# A helical minibinder against a bacterial competence protein

This site on a bacterial competence protein poses a problem of mixed chemistry. Two phenylalanines and a methionine offer nonpolar surface, but they lie among asparagines and glutamines, with a pair of aspartates in one stretch and a lysine and an arginine in another. A binder that covers the nonpolar side chains must also accommodate polar neighbours that are otherwise content in water.

The target sequence is: MRFALLGGIRIEASLKLRAACPGCGAEVVAKCGKHITWHWAHLSRTHCDPWWEQETEWHRAWKNRFPQDWQEIPNRDRDSRELHIADVKTPSGLVIEFQRSTIHPDEIQAREAFYQTMIWVVDGCKNDADRFNFSNMRGRPNQDSIAQFQWFGQSTLFKRWHTTKPIFIDFGSEHGFWRILRFDLKTKRGLAGYVDIDGFVQLASSGTTDFSAVGGPASV

The starting minibinder is: MLSEDEEKEERIRRQLKSFYDIYVEIKEAYREVEEKLEEGGGGNKEELEEEARFLYLQIQYFVQFIEDFIVKNGVSEEEAEEFFEKMEKV

In silico complex, binder last:
Amino acid sequence: MRFALLGGIRIEASLKLRAACPGCGAEVVAKCGKHITWHWAHLSRTHCDPWWEQETEWHRAWKNRFPQDWQEIPNRDRDSRELHIADVKTPSGLVIEFQRSTIHPDEIQAREAFYQTMIWVVDGCKNDADRFNFSNMRGRPNQDSIAQFQWFGQSTLFKRWHTTKPIFIDFGSEHGFWRILRFDLKTKRGLAGYVDIDGFVQLASSGTTDFSAVGGPASV
Amino acid sequence: MLSEDEEKEERIRRQLKSFYDIYVEIKEAYREVEEKLEEGGGGNKEELEEEARFLYLQIQYFVQFIEDFIVKNGVSEEEAEEFFEKMEKV
């Protein structure tokens, strides 16, 4: 985690510090190696949120597009008392989850049910084959910046994303940021809309919570 | 140290396997389009010809991509030769 509580104040990891987890309140220690992104870790080494993904430079770079006060926001269900920490939660209540590792469809459904007003940003740079597959097998975008694509080989990136919430895939600066509108598991054909990252962040930061039309056709 | 090198080699092998699987599927798609064109193409001949050209170019670009990957990651000449021999059989 990037932030912990010391004296009720959110602080980043610093040498020789101990603090409290903002979610569960348990003791956390600063991990401040010369070759790592500095972060807080639970003494138990088990994160209190079972959905928590280990932060990478990709996660940190995405979170840095948003105010620090919106990052790593604890959410507790009043009835079940489930505790989960959102990567970003805007003041308007939009949760943005940054996902790099493989995730089971049942966990996707559970996260979407828990957060409800949320969107996914997925790391498409994990392997070179996914980038090649998308960038080279994509048709030319139309007037709405929507392109058809054909996926070849393994479709793990798309096969597991059975979601009711908008999904955006980050293929990096050379290959772009894309809303996935449709993917057919049988034919491995899909539709994707190009999305400007700065415009995406501006919409979320301005209080937009409904991203269903983002990256889609301008006139439905 | 040895663990780091072994992890790198395993990642490279998994990526090369993924590239082979992609290559097989592109080659199959290309062959299917060419077979339809040899049968006359029907009302879709112009679309099939464009698709065949696209797939042919993607095969050439993908071979170049694999060659660049091999050089960048220091894949041995022996392993690279074995890999391309498998691709030639497709």
């Amino acid at each position: 985690m990037r932030f912990a509580l010391l004296g009720g104040i959110r602080i980043e990891a610093s040498l020789k510090l101990r603090a409290a987890c903002p979610g569960c309140g348990a003791e956390v220690v600063a991990k401040c190696g010369k070759h790592i992104t500095w972060h807080w870790a639970h003494l138990s080494r088990t994160h209190c949120d079972p959905w928590w993904e280990q932060e990478t430079e990709w996660h940190r770079a995405w979170k840095n597009r948003f105010p620090q006060d919106w990052q790593e926001i604890p959410n507790r269900d009043r009835d079940s008392r489930e505790l989960h920490i959102a990567d970003v939660k805007t003041p308007s209540g939009l949760v943005i989850e940054f996902q790099r590792s493989t995730i089971h469809p049942d966990e996707i459904q559970a996260r979407e049910a828990f957060y409800q007003t949320m969107i996914w940003v997925v790391d498409g740079c994990k392997n070179d084959a996914d980038r090649f597959n998308f960038s080279n097998m994509r048709g030319r975008p139309n007037q709405d910046s929507i392109a058809q694509f054909q996926w070849f080989g393994q479709s793990t990136l798309f096969k597991r994303w059975h979601t009711t919430k908008p999904i955006f895939i980050d293929f990096g600066s050379e290959h772009g940021f894309w809303r996935i509108l449709r993917f057919d598991l049988k034919t491995k054909r899909g539709l994707a809309g190009y999305v400007d990252i700065d415009g995406f962040v501006q919409l979320a930061s301005s209080g937009t919570t409904d991203f269903s039309a983002v990256g889609g056709p301008a006139s439905v | 140290m040895l663990s780091e090198d072994e992890e790198k080699e395993e990642r490279i092998r998994r990526q090369l396997k993924s590239f082979y699987d992609i290559y097989v599927e592109i080659k199959e798609a290309y062959r299917e389009v060419e077979e339809k064109l040899e049968e006359g193409g029907g009302g879709n001949k112009e679309e099939l010809e464009e698709e065949a050209r696209f797939l042919y170019l993607q095969i050439q670009y993908f071979v170049q991509f694999i060659e660049d990957f091999i050089v960048k990651n220091g894949v041995s000449e022996e392993e690279a030769e074995e890999f391309f021999e498998k691709m030639e059989k497709v």

Every structure and outcome here comes from computation rather than measurement. The binder has 90 residues, so any residue numbered above that belongs to the target. Each design is made from the best one so far, called the parent, and compared with it.

## Helix 1 against the target's F152 loop

The first design is I22S/A29Y, with both changes in the binder's helix 1. In the parent, I22 rests against the target's F152, and A29 just grazes the same ring. The variant is predicted to bind less tightly than the parent. It has no reliable placement on the target, so there are no new contacts to read. Serine probably gives up useful nonpolar packing, and tyrosine could crowd F152, but the two effects cannot be separated. The starting design remains the parent.

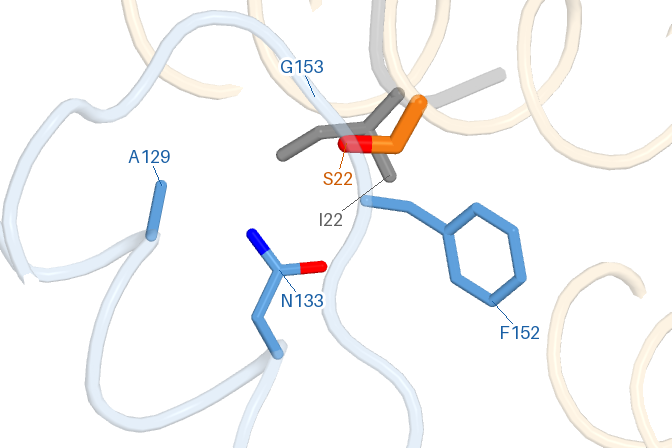
The I22S change beside target A129, N133, F152 and G153, with the old side chain gray, the new one orange and target residues blue. The close-ups each come from a single predicted structure, whose polar contacts are dashed; the discussion ignores those that don't recur across predictions.

I22V/E25N shortens the same isoleucine and replaces a glutamate a turn further along. The binder's E25 lies against F152 and G153, hydrogen bonds to the G153 backbone and forms a salt bridge with K188. With these changes in place, the modelled binder appears to underperform the parent, and neither is kept. Again the pose is uncertain. Valine offers less surface than isoleucine and asparagine cannot form a salt bridge, so either could be responsible.

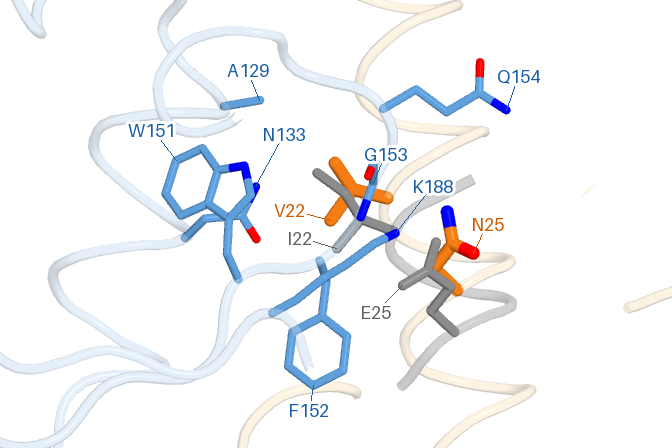
I22V and E25N with nearby target residues, including A129, N133, F152, G153 and K188.

E25L/F65L puts leucine in place of both that salt-bridging glutamate and a helix 2 phenylalanine that contacts the target's D128 and F132. Predicted binding deteriorates, and the parent stays. No dependable complex emerges to explain why. Leucine at 25 can neither pair with K188 nor hydrogen bond through its side chain, which makes it a reasonable suspect, although F65L may contribute.

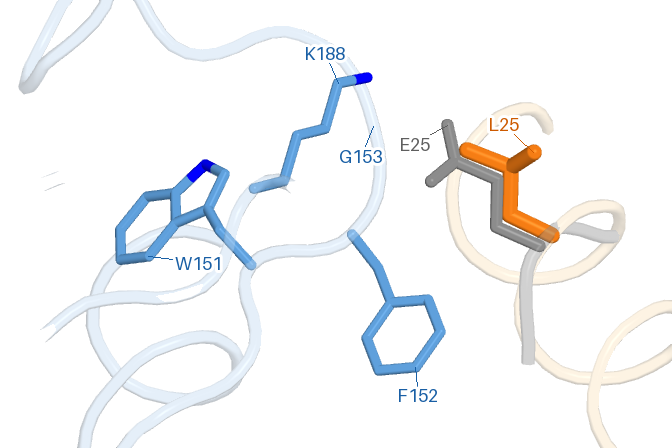
E25L beside target W151, F152, G153 and K188.

## The surface around the target's F132

I26L/F65V changes one residue on each contacting helix. The binder's I26 sits against M137 and F152, while F65 lies on D128 and F132. The predicted affinity exceeds that of the parent, and both changes carry forward.

L26 now contacts F132 and F152, whereas V65 only brushes D128. Elsewhere the binder's F19 gains contact with D128, I22 with F132 and F54 with N136, while Q58 leaves M137. Removing a bulky ring and reshaping residue 26 may together let the helices settle more closely onto the target.

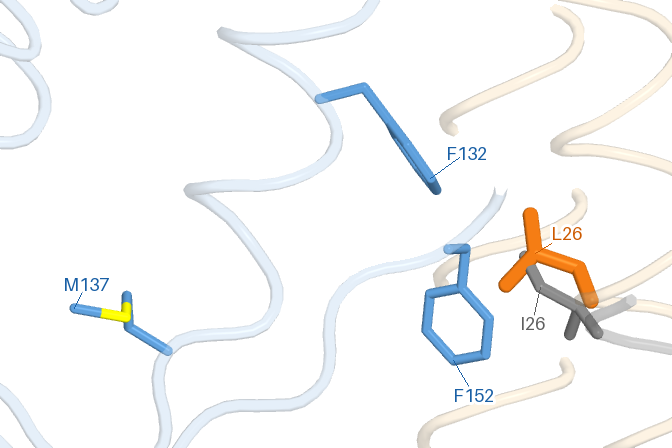
I26L among target F132, M137 and F152.

Next comes K45R/F62I, both in helix 2. K45 makes no lasting contact with the target, and F62 presses on F132. In the prediction, this variant performs far better than the parent and replaces it.

I62 still meets F132, and R45 remains unengaged. The gains appear on helix 1, where Q15 hydrogen bonds to the D128 backbone, I22 reaches N133 and L26 trades F132 for M137. On helix 2, F54 loses N136. A smaller aliphatic residue at 62 plausibly allows a better seating of the whole binder, though its effect is not isolated from that of K45R.

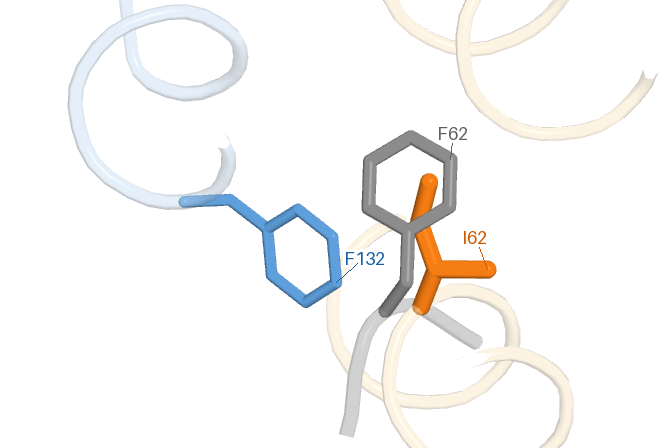
F62I beside target F132.

Y61R/V65I alters two nearby positions. In this parent, Y61 only skims F132 and N136, and V65 now lies against F132. If we introduce these changes, the prediction is much looser binding, so both are dropped.

R61 hydrogen bonds to N136, I65 keeps F132 and the binder's L55 picks up F152. However, the contacts just gained by Q15, I22 and L26 all disappear. Extra bulk at 65 or a charge beside F132 may shift the binder, with costs on helix 1 that a local hydrogen bond does not repay.

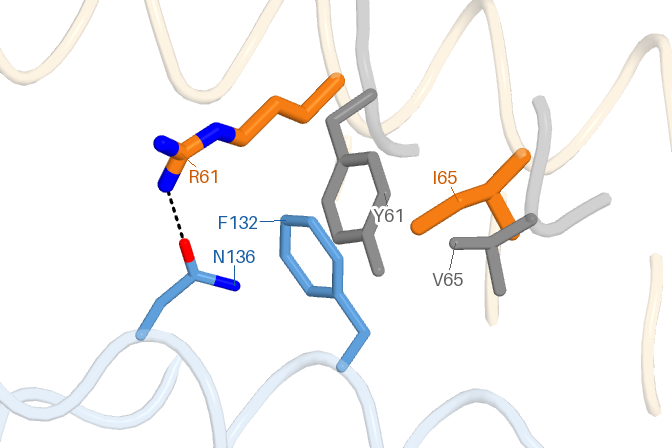
Y61R and V65I with target F132 and N136.

## The target helix at D128 and A129

In F19H/F54I, the binder exchanges two phenylalanines. F19 on helix 1 covers D128 and A129, and F54 on helix 2 contacts M137. This variant is expected to bind far less tightly than the parent, which stays.

H19 touches the same residues as before, but I54 has no steady partner. The binder's S18 gains a hydrogen bond to N127, while the bonds from Q15 to the D128 backbone and from Q58 to N136 are lost, along with F69's contact with D128. Histidine may be too polar to lie comfortably over A129, and the lost packing at 54 could add to the cost.

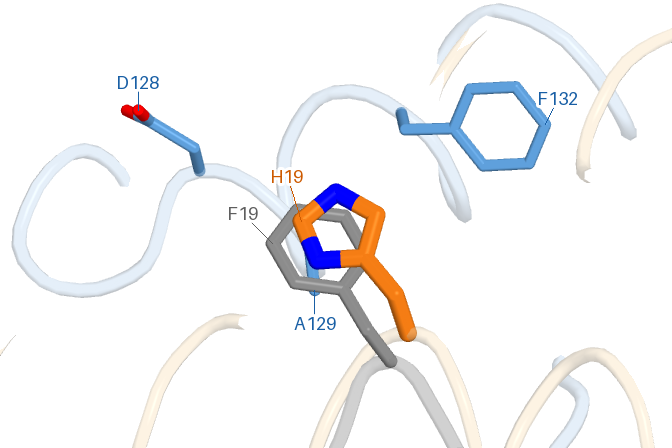
F19H beside target D128, A129 and F132.

F19R/Y61H replaces that same ring over D128 and A129, together with the tyrosine that skims F132 and N136. With this pair in place, the binder is predicted to fall well short of the parent, and it is set aside.

R19 hydrogen bonds to N127 and still touches A129, and H61 settles on F132. But Q15 loses its hold on N127 and the D128 backbone, and F69 again leaves D128. Both polar replacements for F19 thus accompany large losses. That suggests a preference for a nonpolar side chain here, although each comes with a second change.

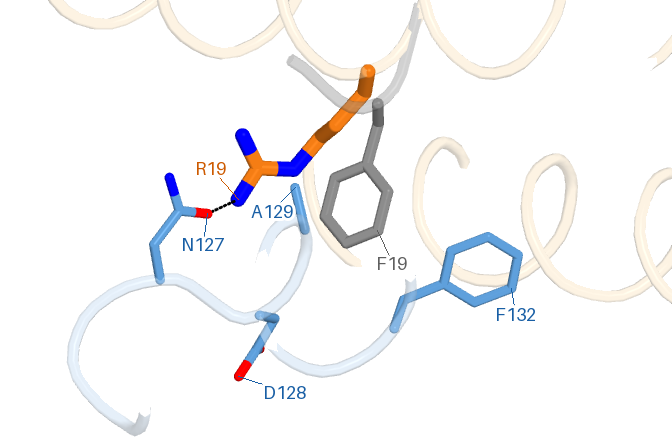
F19R with target N127, D128, A129 and F132.

## The target's F152 and its polar neighbours

E25D/E51R shortens the acid that engages F152, G153 and K188, and reverses the charge of a helix 2 residue that has no stable target contact. Computed binding improves, and this design becomes the parent.

D25 preserves the glutamate's interactions, including the backbone hydrogen bond and the salt bridge. R51 hydrogen bonds to Q150, despite approaching the like-charged R189, and L55 gains contact with F152. The benefit could come from these additions or from a shorter acid having less flexibility to lose on binding. Set beside the asparagine and leucine designs, the result suggests that a carboxylate matters at 25.

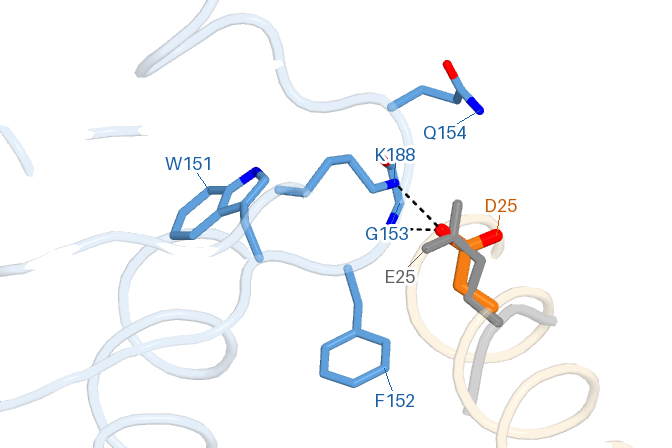
E25D with target W151, F152, G153, Q154 and K188.

I22N/F54M changes an isoleucine that now contacts A129, N133 and F152, and the phenylalanine lying on M137. The predicted affinity trails the parent's by a wide margin, so neither change is kept. The variant cannot be placed with confidence. Since I22 spans the target's helix and its F152 loop, an amide there would probably be costly to bury. Serine, valine and asparagine at 22 all occur in designs that lose a defined pose, though always with another change.

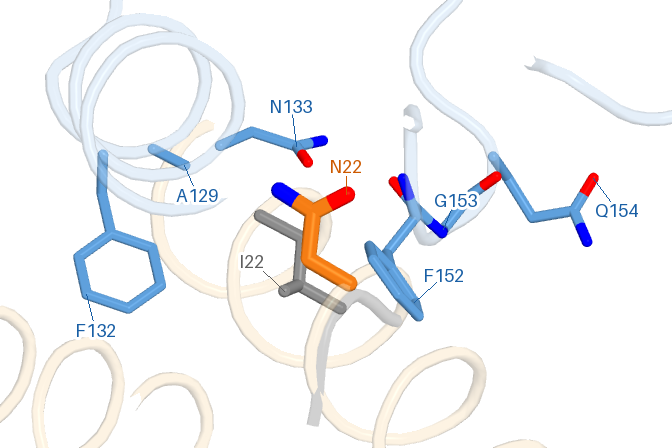
I22N, with the variant laid onto the parent's pose, near target residues including A129, F132, N133 and F152.

## The rim of the interface and beyond

S18D/V65A changes a helix 1 serine in glancing contact with N127 and A129, and the valine against F132. This variant is predicted to perform better than the parent, and both changes carry forward.

D18 hydrogen bonds to N127, although it sits near the target's acidic D130. A65 still contacts F132, and D25 loses its packing against G153 while keeping the hydrogen bond. The new bond at 18 may outweigh the repulsion. Small size may also help at 65, where valine and alanine appear in improved designs and leucine and isoleucine in poorer ones.

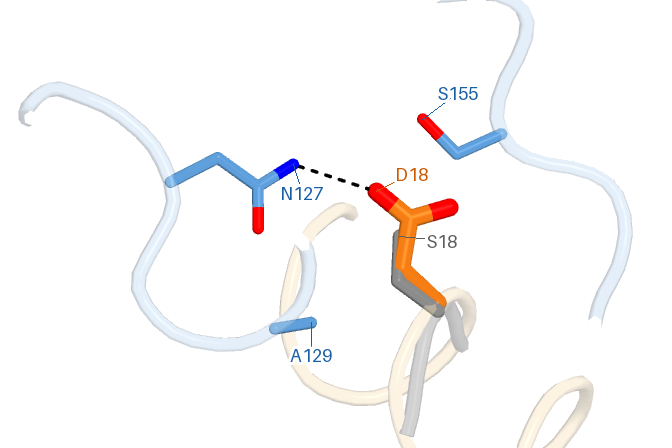
S18D beside target N127, A129 and S155.

F54W/Q58R enlarges two helix 2 residues. Both touch M137, and Q58 also lies against N136 and hydrogen bonds to it. If we introduce this pair, predicted binding holds about steady, and the parent is retained.

W54 reaches F152 as well as M137, while R58 keeps M137 and bonds to the N136 backbone. The binder's Q15 loses a hydrogen bond that it makes to the K126 backbone in the parent. There seems to be room for larger residues here, with no net benefit.

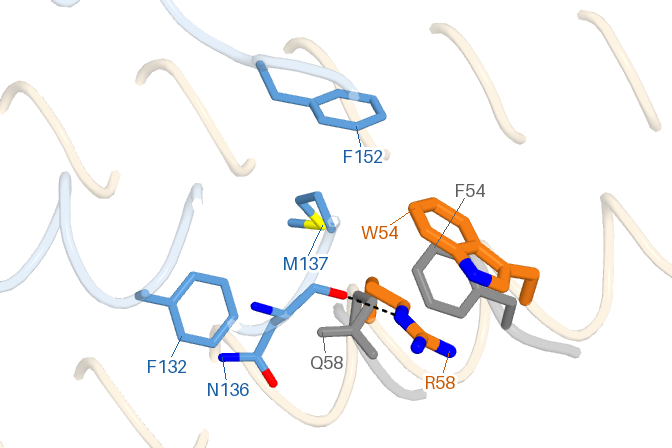
F54W and Q58R with target F132, N136, M137 and F152.

Q15R/E88A changes that glutamine, which rests on N127 and bonds to the backbones of K126 and D128, along with a helix 3 glutamate that has no regular target partner. By prediction, the variant may well bind as tightly as the parent, and it is not adopted.

R15 keeps the N127 contact but loses the backbone bonds, and D18 is no longer close to D130. Either these effects offset each other or the bonds are worth little. Their loss alone is therefore a doubtful explanation for the earlier large setbacks.

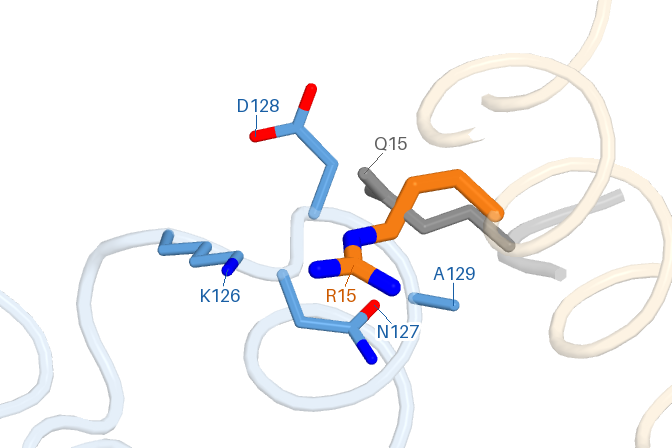
Q15R beside target K126, N127, D128 and A129.

Y23K/K36E alters two helix 1 residues, neither in sustained contact with the target. With these in place, the modelled binder appears to match the parent, which stays. The new side chains do not engage the target either, which probably explains the indifference.

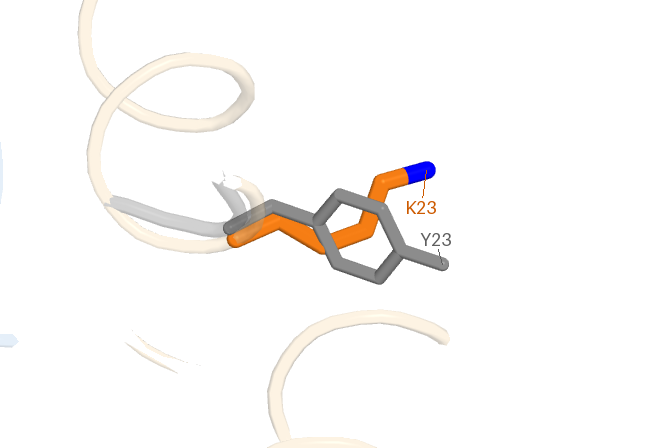
Y23K, with no target residue near enough to be drawn.

L55F/F69D changes two residues on helix 2, where L55 now only grazes F152 and F69 lies against D128. Predicted binding remains comparable, and the parent is kept.

F55 makes fuller contact with F152, while D69 brings a negative charge near D128. Q15 gains packing on D128 but loses its bond to the K126 backbone, and R51 leaves both Q150 and R189. Better packing may balance poorer electrostatics, or each change may simply matter little.

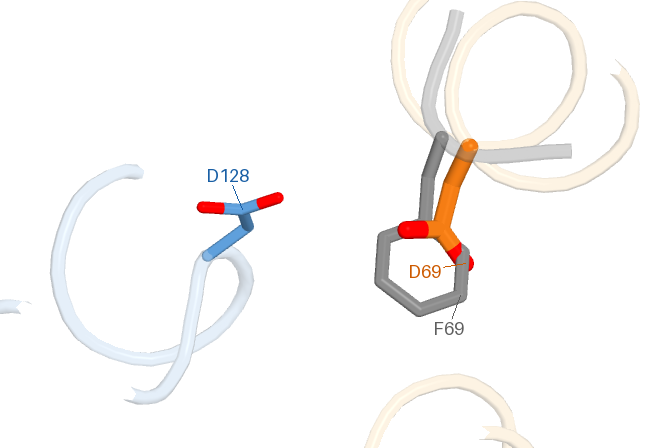
F69D beside target D128.

## The whole interface

The best design is the one produced by S18D/V65A. Relative to the start it carries S18D/E25D/I26L/K45R/E51R/F62I/F65A, and it is predicted to bind far better, with a confidently modelled interface.

Its sequence is: MLSEDEEKEERIRRQLKDFYDIYVDLKEAYREVEEKLEEGGGGNREELEERARFLYLQIQYIVQAIEDFIVKNGVSEEEAEEFFEKMEKV

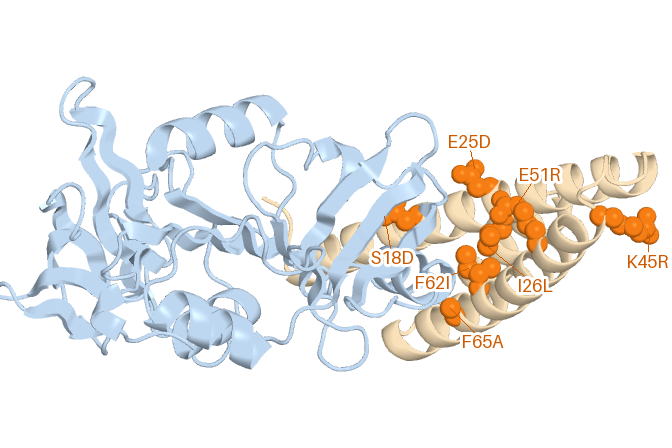
The final complex, with the target pale blue, the binder pale orange and side chains that differ from the start shown as orange spheres.

Because the changes come in pairs, preferences at single positions are inferences. The predictions favor a nonpolar ridge on the binder's helix 1, with phenylalanine at 19 over D128, A129 and F132, isoleucine at 22 between A129, N133 and F152, and leucine at 26 against M137 and F152. Beside this ridge they favor a carboxylate at 25, engaging K188 and the G153 backbone. On helix 2, the target's F132 seems best met by modest aliphatic residues, isoleucine at 62 and alanine at 65, with tyrosine retained at 61.

At the rim, aspartate at 18 and arginine at 51 supply hydrogen bonds to N127 and Q150, while positions 15, 54, 55, 58 and 69 tolerate at least some substitution. The predictions argue against polar residues at 19, smaller or polar ones at 22, loss of the negative charge at 25, and extra bulk at 62 and 65.